Student: The target is an acyltransferase from Pseudomonadota, or possibly one domain of it, and the site is a stretch of strands and loops near its N-terminus.

The target sequence is: MVIAGNGLLQIGDGTTINEGCRISAFHDVRIGAGCLFAPGVSVLDIDHRFDARDVPIKDQGYRTAPVVIGDEVWLGANAVVVRGVRIGRGAIVGANSVVTRDVPDYAIVGGVPARLLRMRPE

The starting design, a 66-residue minibinder, is: EITLKRIGGRKYIRLPSYLVPGRSSPDSVDLEMELDENDTLIIRNNPYPLDMNSEVIRKIKELLRQ

The predicted pose of the binder on its target:
């Protein structure tokens, strides 16, 4: 797992983060307890800005927004979580999914962009 | 070797160079870290890319409990 960024990073107790994962914490990344990150997961709280067409993107600076991952979340292999996303307690993110919106507690989501597939049984 | 340093009531973890990838290879770095009452690992103001795994995190947590 590679960690970058000078913001806040929190990792709850019992959380397992497998090989190839990347976490960019330039604002806030808060990860709950008992989570499972499968190999190759990326969590990003930062983007390049791109508003000006006459300036190279690399020279336009950044924008950030916090990422919050609740307790007991399972992120499937190579899943991507982008800035400003909140993932609820007990949610499951399918492999190779890109999460661009908040995920409710106990939801199973997947795809690019990720969509609700179903809820975990009660 | 991963070790704990205490400076002014704050805890710092010394990370050997193999945990700090990059263009230059510093011999080691010291980073302030905390462990809260729920065993949440808290890292702030980290200027380095870090290459860590769950075993390293467990070792860091053990040190921070001391």
């Amino acid at each position: 797992m590679v960690i970058a960024g000078n913001g806040l990073l929190q990792i709850g107790d019992g959380t397992t983060i497998n090989e190839g994962c990347r976490i960019s914490a330039f604002h806030d990344v808060r990860i709950g307890a008992g989570c499972l990150f499968a190999p190759g997961v990326s969590v990003l709280d930062i983007d390049h800005r791109f508003d000006a067409r006459d300036v190279p993107i690399k020279d336009q600076g950044y924008r950030t927004a916090p990422v919050v991952i609740g307790d007991e979340v399972w992120l499937g292999a190579n899943a991507v979580v982008v800035r400003g996303v909140r993932i609820g307690r007990g949610a499951i993110v399918g492999a190779n999914s890109v999460v661009t919106r908040d995920v409710p507690d106990y939801a199973i989501v997947g795809g690019v962009p990720a969509r609700l597939l179903r809820m975990r049984p009660e | 070797e991963i070790t704990l340093k205490r400076i002014g009531g704050r805890k710092y973890i010394r990370l050997p160079s193999y945990l700090v990838p990059g263009r230059s290879s510093p011999d080691s770095v010291d980073l302030e870290m905390e462990l809260d009452e729920n065993d949440t690992l808290i890292i702030r103001n980290n200027p380095y890319p870090l290459d860590m795994n769950s075993e390293v995190i467990r070792k860091i947590k053990e040190l921070l409990r001391q």

How do they meet?

Tutor: Every structure and outcome here comes from prediction, and none has been measured. Binder strand 4 pairs with the target like another strand of a sheet, with Leu41, Ile43 and Asn45 making backbone hydrogen bonds to target Ile11, Leu9 and Asn6. Binder Leu50, in strand 5, and Met52 pair likewise with target Ile3 and Met1. From the binder's helix, Ser54 bonds to the backbone of target Ile17, and Lys61 forms a salt bridge with target Asp13.

Student: Each round is compared with the best design so far, the parent sequence. What comes of N38D, where binder loop residue Asn38 just grazes target Asp13?

Tutor: It is predicted to strengthen binding and is carried forward. Asp38 still only grazes target Asp13, and like charges would ordinarily repel, so the contacts don't explain the gain.

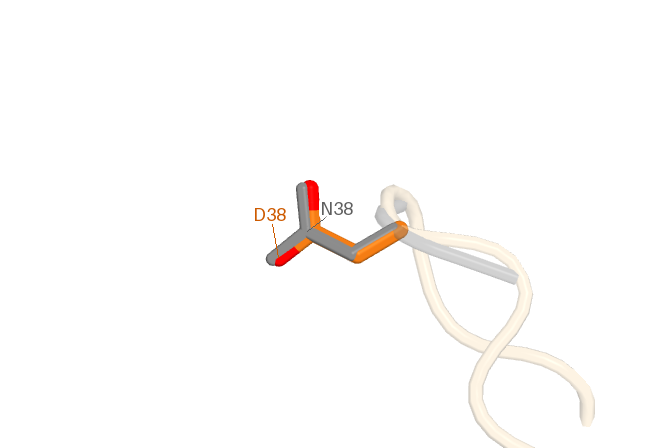
N38D is shown with the old side chain gray and the new one orange; target residues are blue in close-ups, though none is near enough here. These views use one predicted model apiece and draw its polar contacts as dashes; the description keeps to bonds found in a majority of the models.

Student: Binder Asn46, in strand 4, brushes target Ile3, Gly5 and Asn6. What does N46S do?

Tutor: This variant is predicted to bind more weakly, so Asn46 stays. Serine no longer reaches target Ile3, although binder Asn45 gains a backbone bond to target Gly7. The shorter side chain may fill this spot less well.

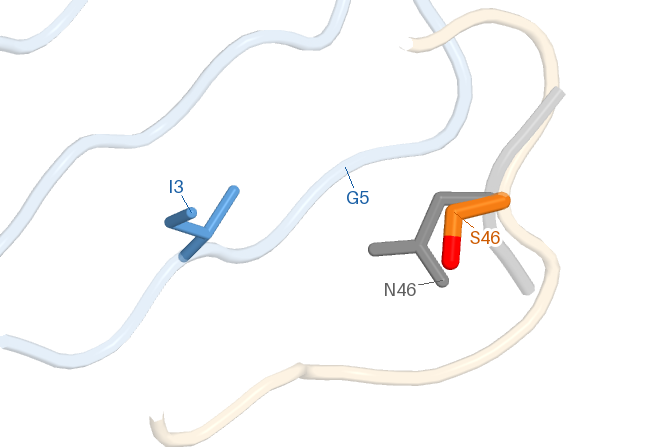
N46S is shown beside target Ile3 and Gly5.

Student: How about L50F, where binder Leu50 pairs with the backbone of target Ile3?

Tutor: The mutation is predicted to weaken binding and is dropped. Phe50 keeps the pairing and rests against target Ile3, while binder Asn45, Pro49 and Asp51 gain contacts with target Gly7, Ala4 and Met1. Those additions don't account for a loss; perhaps the ring is too bulky to fit comfortably.

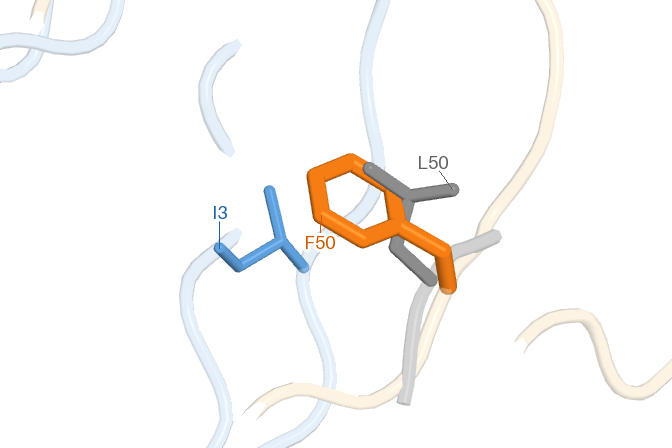
L50F is shown with target Ile3.

Student: E37K reverses the charge of binder Glu37, a loop residue with no lasting target contact. Does that matter?

Tutor: It is predicted to be damaging, so Glu37 remains. Lys37 doesn't engage the target either, and binder Ser54 regains a bond to target Ile17 that the parent sequence lacks. Neither observation explains the result.

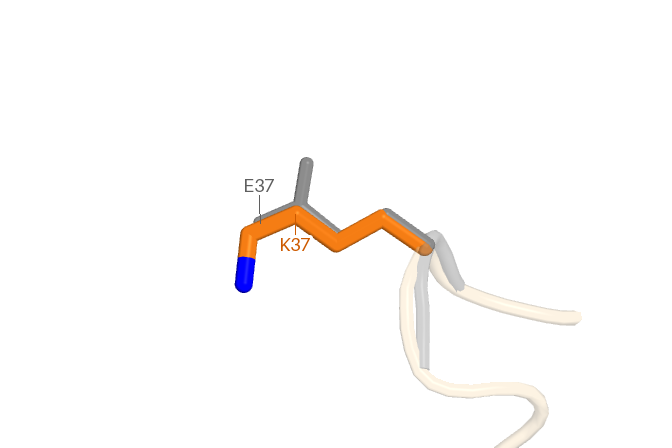
E37K is shown with no target residue close enough to draw.

Student: And P49A? Binder Pro49, in strand 5, lightly touches target Ile3.

Tutor: That design is predicted to bind more tightly, and the parent sequence now carries N38D+P49A. Alanine makes the same light contact. Proline restricts the backbone and lacks an amide hydrogen, so removing it may let the strand settle better.

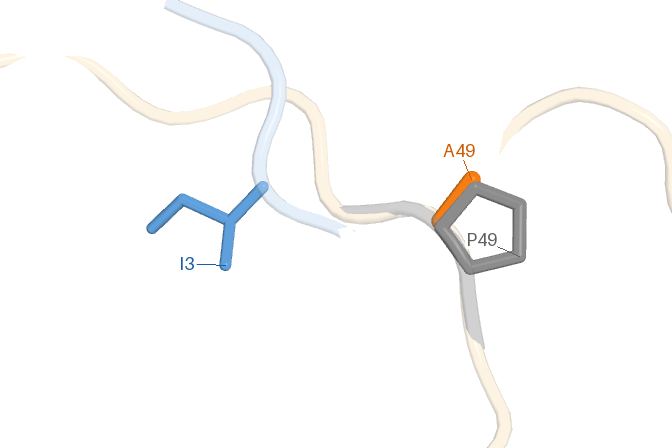
P49A is shown next to target Ile3.

Student: Binder Ile42, Ile43 and Arg44 lie against target Gln10, Leu9 and Leu8. What happens with I42R+I43Y+R44Y?

Tutor: Together they are predicted to weaken binding greatly, and none is kept. The binder can't be placed reliably, so there are no new contacts to read. Losing isoleucines, which favor strands and pack well, may disrupt the pairing, but no one mutation can be blamed.

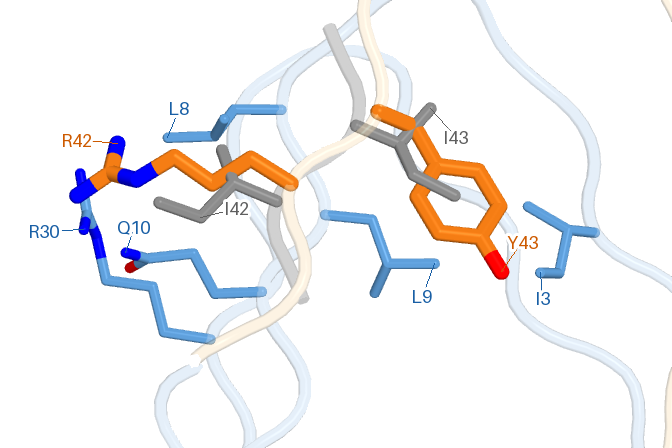
I43Y and I42R are shown with target Ile3, Leu8, Leu9, Gln10 and Arg30.

Student: In the parent sequence, binder Asn45 makes backbone bonds to target Asn6 and Gly7. How does N45T fare?

Tutor: It is predicted to be severely damaging and is discarded. Thr45 keeps the backbone pairing with target Gly7 but not Asn6, and its side chain bonds to the target backbone at Gly5, Asn6 and Gly7. Binder Ile42 and Asn46 gain contacts too. A branched residue may distort this end of the strand despite the added bonds.

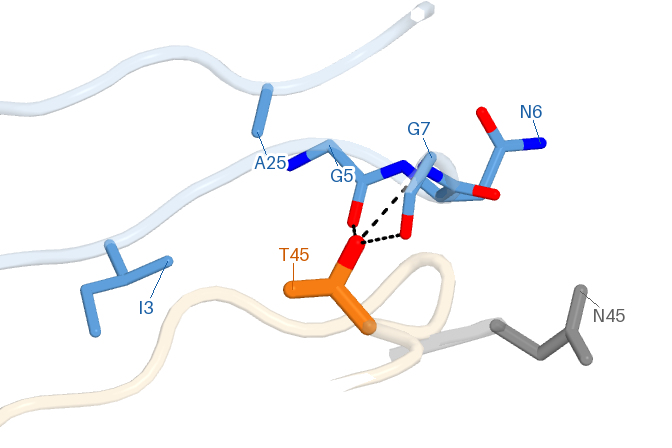
N45T is shown among target Ile3, Gly5, Asn6, Gly7 and Ala25.

Student: D39R+T40Y+N45Q changes that asparagine along with binder Asp39, which sits against the like-charged target Asp13, and binder Thr40, which covers target Gln10 and Gly12. What follows?

Tutor: The variant is predicted to bind far more weakly, so the parent sequence stands. No dependable arrangement emerges. Arginine might in principle complement target Asp13, but the larger side chains may not fit along the strand, and their effects can't be separated.

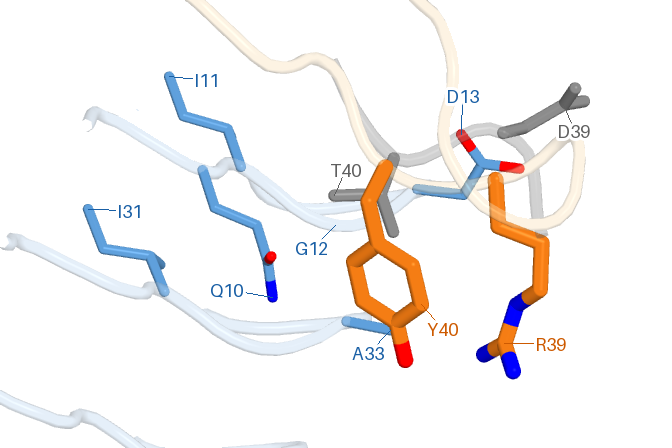
T40Y and D39R are shown with target Gln10, Ile11, Gly12 and Asp13.

Student: What of D39N+N46V+A49P? Binder Asp39 meets target Asp13, binder Asn46 skims target Ile3 through Asn6, and binder Ala49 brushes target Ile3.

Tutor: This set is predicted to weaken binding sharply and isn't kept. Asn39 still meets target Asp13, Val46 leans on target Ile3 and pairs with Gly5, and Pro49 grazes target Val2 and Ile3. Binder Asn45 loses its bond to target Asn6. Restoring proline probably contributes, since removing it alone helps.

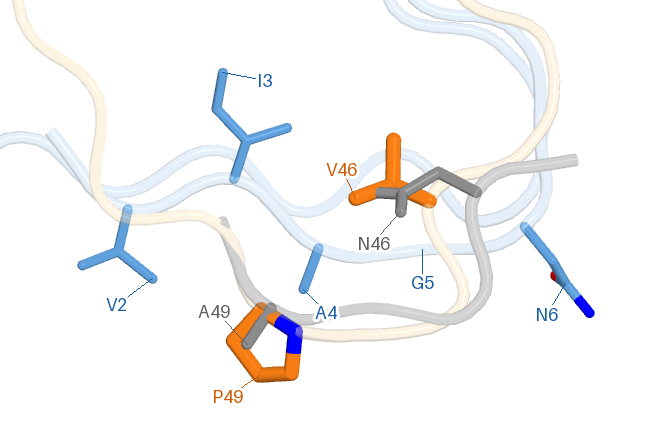
N46V and A49P are shown along target Val2 through Asn6.

Student: D38N+A49P+D51N alters binder residues with only faint contacts: Asp38 with target Asp13, Ala49 with target Ile3, and Asp51 with target Met1 and Val2. What is the outcome?

Tutor: It is predicted to be damaging, and the parent sequence is unchanged. The contacts stay faint, with Pro49 also reaching target Val2 and Ala4. Undoing both earlier gains could explain the loss, leaving the effect of D51N unknown.

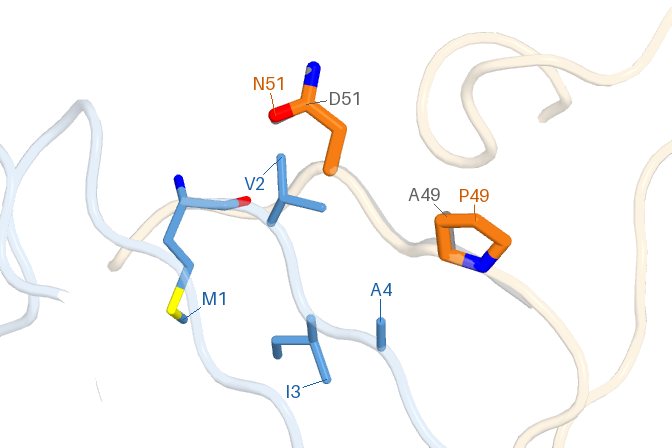
A49P and D51N are shown with target Met1, Val2, Ile3 and Ala4.

Student: Binder Leu41 pairs with target Ile11, Ala49 skims target Ile3, and Ile57 in the helix rests on target Met1. What about L41V+A49N+I57P?

Tutor: The combination is predicted to bind much more weakly and is set aside. It yields no trustworthy placement. Proline tends to break helices, which makes I57P a suspect, though this round doesn't isolate it.

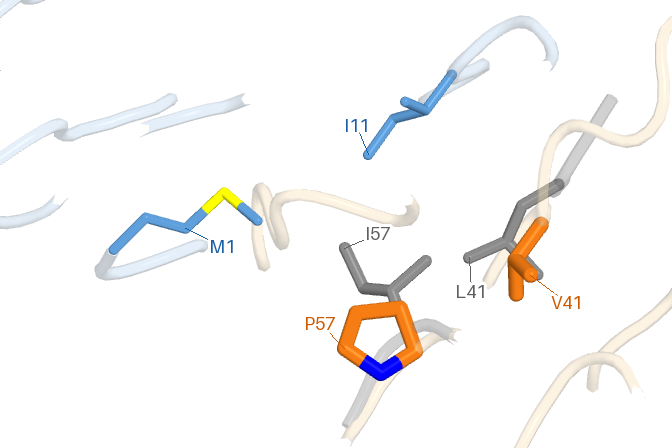
L41V and I57P are shown near target Met1 and Ile11, with the variant laid onto the earlier design's pose.

Student: And T40N alone, where binder Thr40 lies over target Gln10 and Gly12?

Tutor: Asparagine there is predicted to weaken binding, so Thr40 stays. It touches the same target residues. The difference may lie in threonine's stronger preference for a strand conformation.

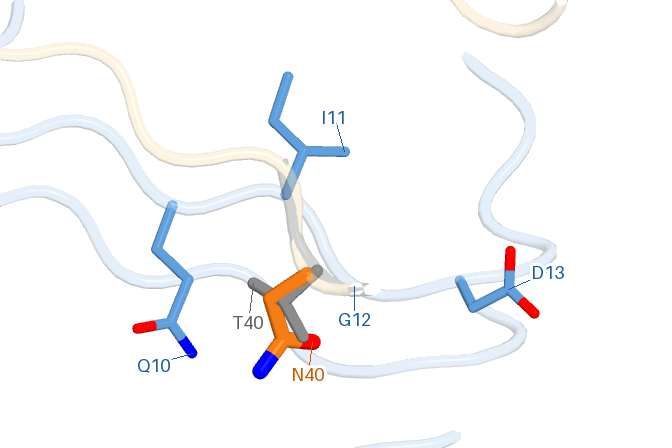
T40N is shown with target Gln10, Ile11, Gly12 and Asp13.

Student: L50V returns to binder Leu50, the backbone partner of target Ile3. How does valine do?

Tutor: It is predicted to be tolerated, with binding about unchanged, and the parent sequence keeps leucine. Val50 holds the pairing and nestles against target Ile3. Binder Asp51 and Met52 gain packing with target Val2 and Ile3, while binder Ile57 loses target Met1. A smaller aliphatic residue seems to suit this position better than an aromatic ring.

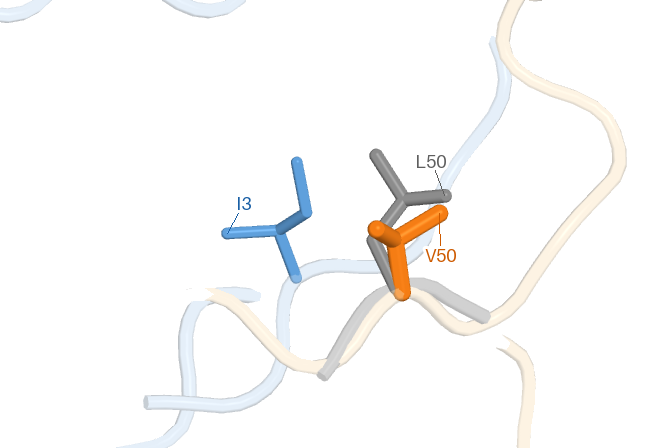
L50V is shown beside target Ile3.

Student: What does T40Y+I43Q+R44Q do? Binder Thr40 covers target Gln10 and Gly12, while binder Ile43 and Arg44 meet target Leu9 and Leu8.

Tutor: It is predicted to be highly damaging and is dropped. The binder's position becomes uncertain. Putting polar glutamine opposite target Leu9 could be costly, as could losing binder Thr40, but their shares are unknown.

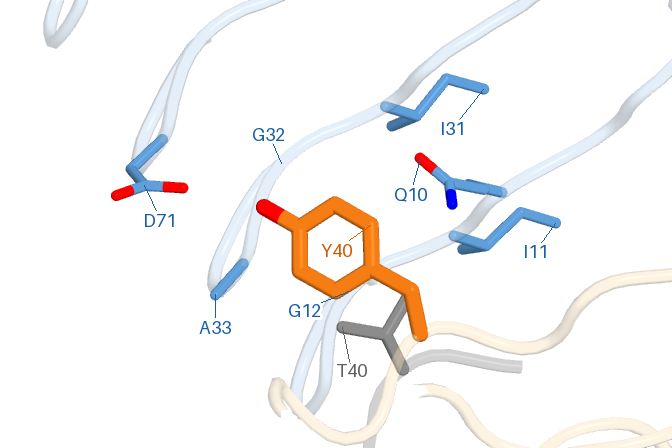
T40Y is shown with target residues including Gln10, Ile11, Gly12 and Ile31.

Student: How about N45H, given binder Asn45's backbone bonds to target Asn6 and Gly7?

Tutor: With histidine, the design is predicted to bind far more weakly, so Asn45 remains. His45 pairs with target Asn6 but loses Gly7. Since threonine also fares badly, asparagine's compact shape and backbone preferences may be what fits beside this glycine-rich stretch of the target.

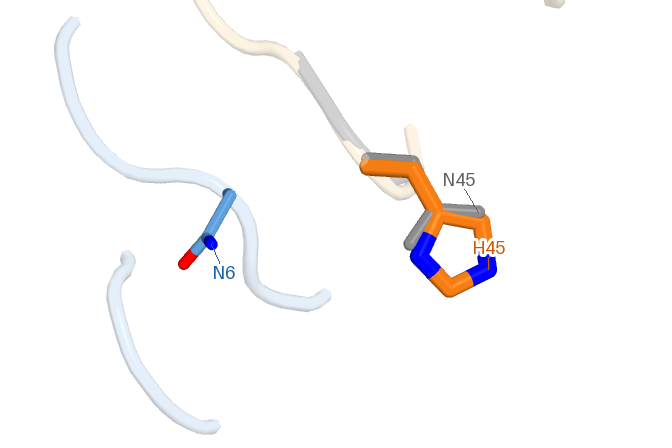
N45H is shown next to target Asn6.

Student: In P21V+D51S+E55R, binder Pro21 in a loop and Glu55 in the helix have no persistent target contact, and binder Asp51 grazes target Met1 and Val2. What happens?

Tutor: The set is predicted to be advantageous, and all three join the parent sequence. The binder shifts: Val21 lies against target Arg22, Ser51 brushes target Cys21, and Arg55 forms a salt bridge with target Glu19. Binder Asn46 now bonds to the backbone of target Gly7 and Ala25. In exchange, binder Thr40 and Arg44 lose their packing with target Gln10 and Leu8, and binder Asn45 its bond to target Asn6. Offering that target glutamate a positive partner plausibly favors the new position, but no single mutation can take the credit.

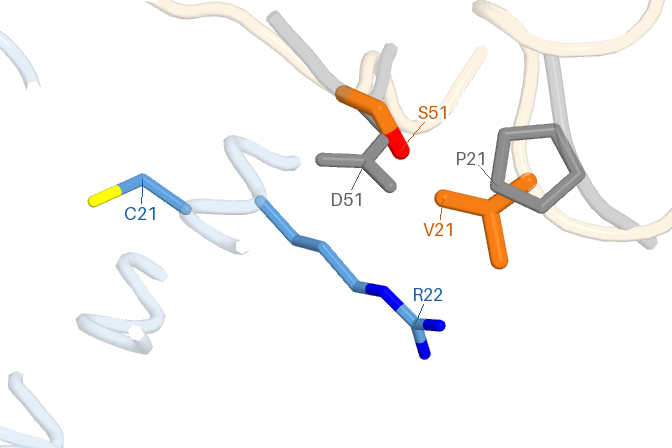
D51S and P21V are shown with target Cys21 and Arg22, with the old binder laid onto the new pose.

Student: Binder Ile43 still pairs with target Leu9 and presses against it. What does I43R do?

Tutor: It is predicted to weaken binding drastically, so Ile43 stays. No reliable complex emerges. A long, charged side chain probably suits this hydrophobic contact poorly, and a need for isoleucine would also fit the combinations containing tyrosine or glutamine here.

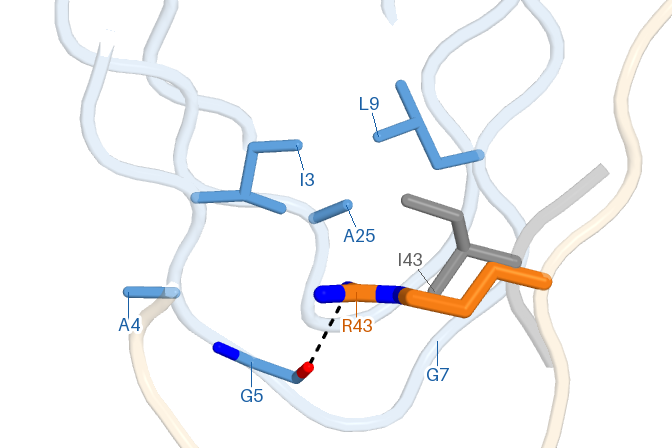
I43R is shown among target Ile3, Ala4, Gly5, Gly7, Leu9 and Ala25.

Student: And E37K on this parent sequence, where binder Glu37 still has no stable target contact?

Tutor: Here it is predicted to leave binding about the same, and it isn't adopted. Lys37 again finds no target partner. Its effect seems to depend on the rest of the design, for reasons the contacts don't reveal.

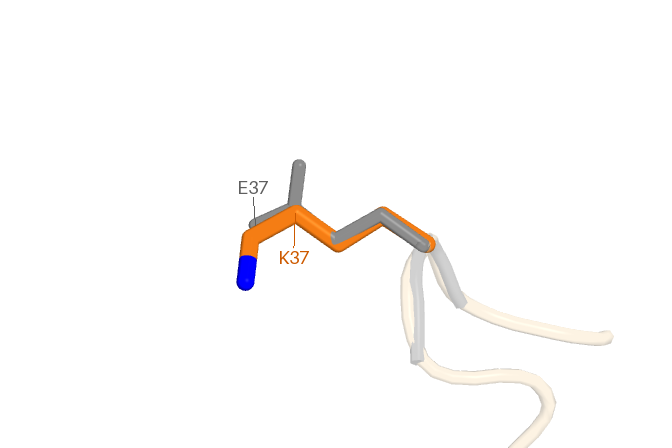
E37K is shown without target residues, as none lies close enough.

Student: Which design comes out best overall?

Tutor: The one carrying P21V+N38D+P49A+D51S+E55R, which is predicted to bind far more tightly than the start and has a confidently modelled interface.

Its sequence is: EITLKRIGGRKYIRLPSYLVVGRSSPDSVDLEMELDEDDTLIIRNNPYALSMNSRVIRKIKELLRQ

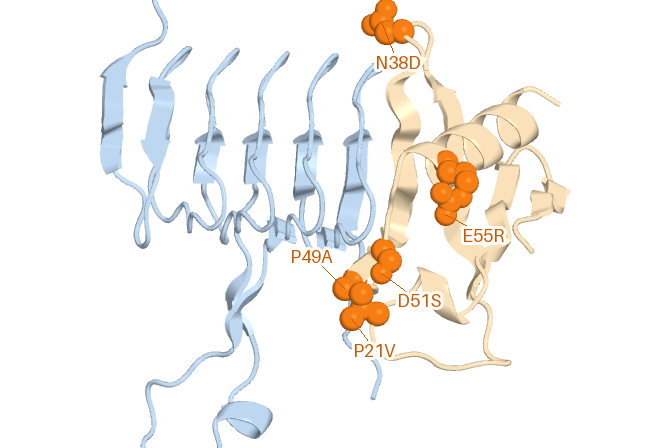
The whole final complex is shown with the target pale blue, the binder pale orange, and side chains that differ from the start as orange spheres.

Student: So what does this target want from a binder?

Tutor: The predictions favor backbone pairing supported by well-fitting side chains. Binder Leu41 and Ile43 pair with target Ile11 and Leu9, and binder Asn45 and Asn46 with target Gly7. In the shifted position, binder Leu50 and Met52 pair with target Ile23 and Cys21, while binder Ser54 bonds to target Ile17 and binder Ile57 rests against target Ile11 and Ile17.

Along the binder's strands, they favor strand-forming threonine at 40, hydrophobic isoleucine at 43, asparagine at 45 and 46, alanine over proline at 49, and an aliphatic residue at 50. Positive binder residues Arg55 and Lys61 complement target Glu19 and Asp13, although Arg55 is supported only together with Val21 and Ser51. Binder Asp38 is favored without a clear reason.

They disfavor arginine at 43, threonine or histidine at 45, phenylalanine at 50, changing several strand 4 residues at once, and possibly proline in the helix. Extra contacts alone are a poor guide, since several variants gain them and are still predicted to bind more weakly.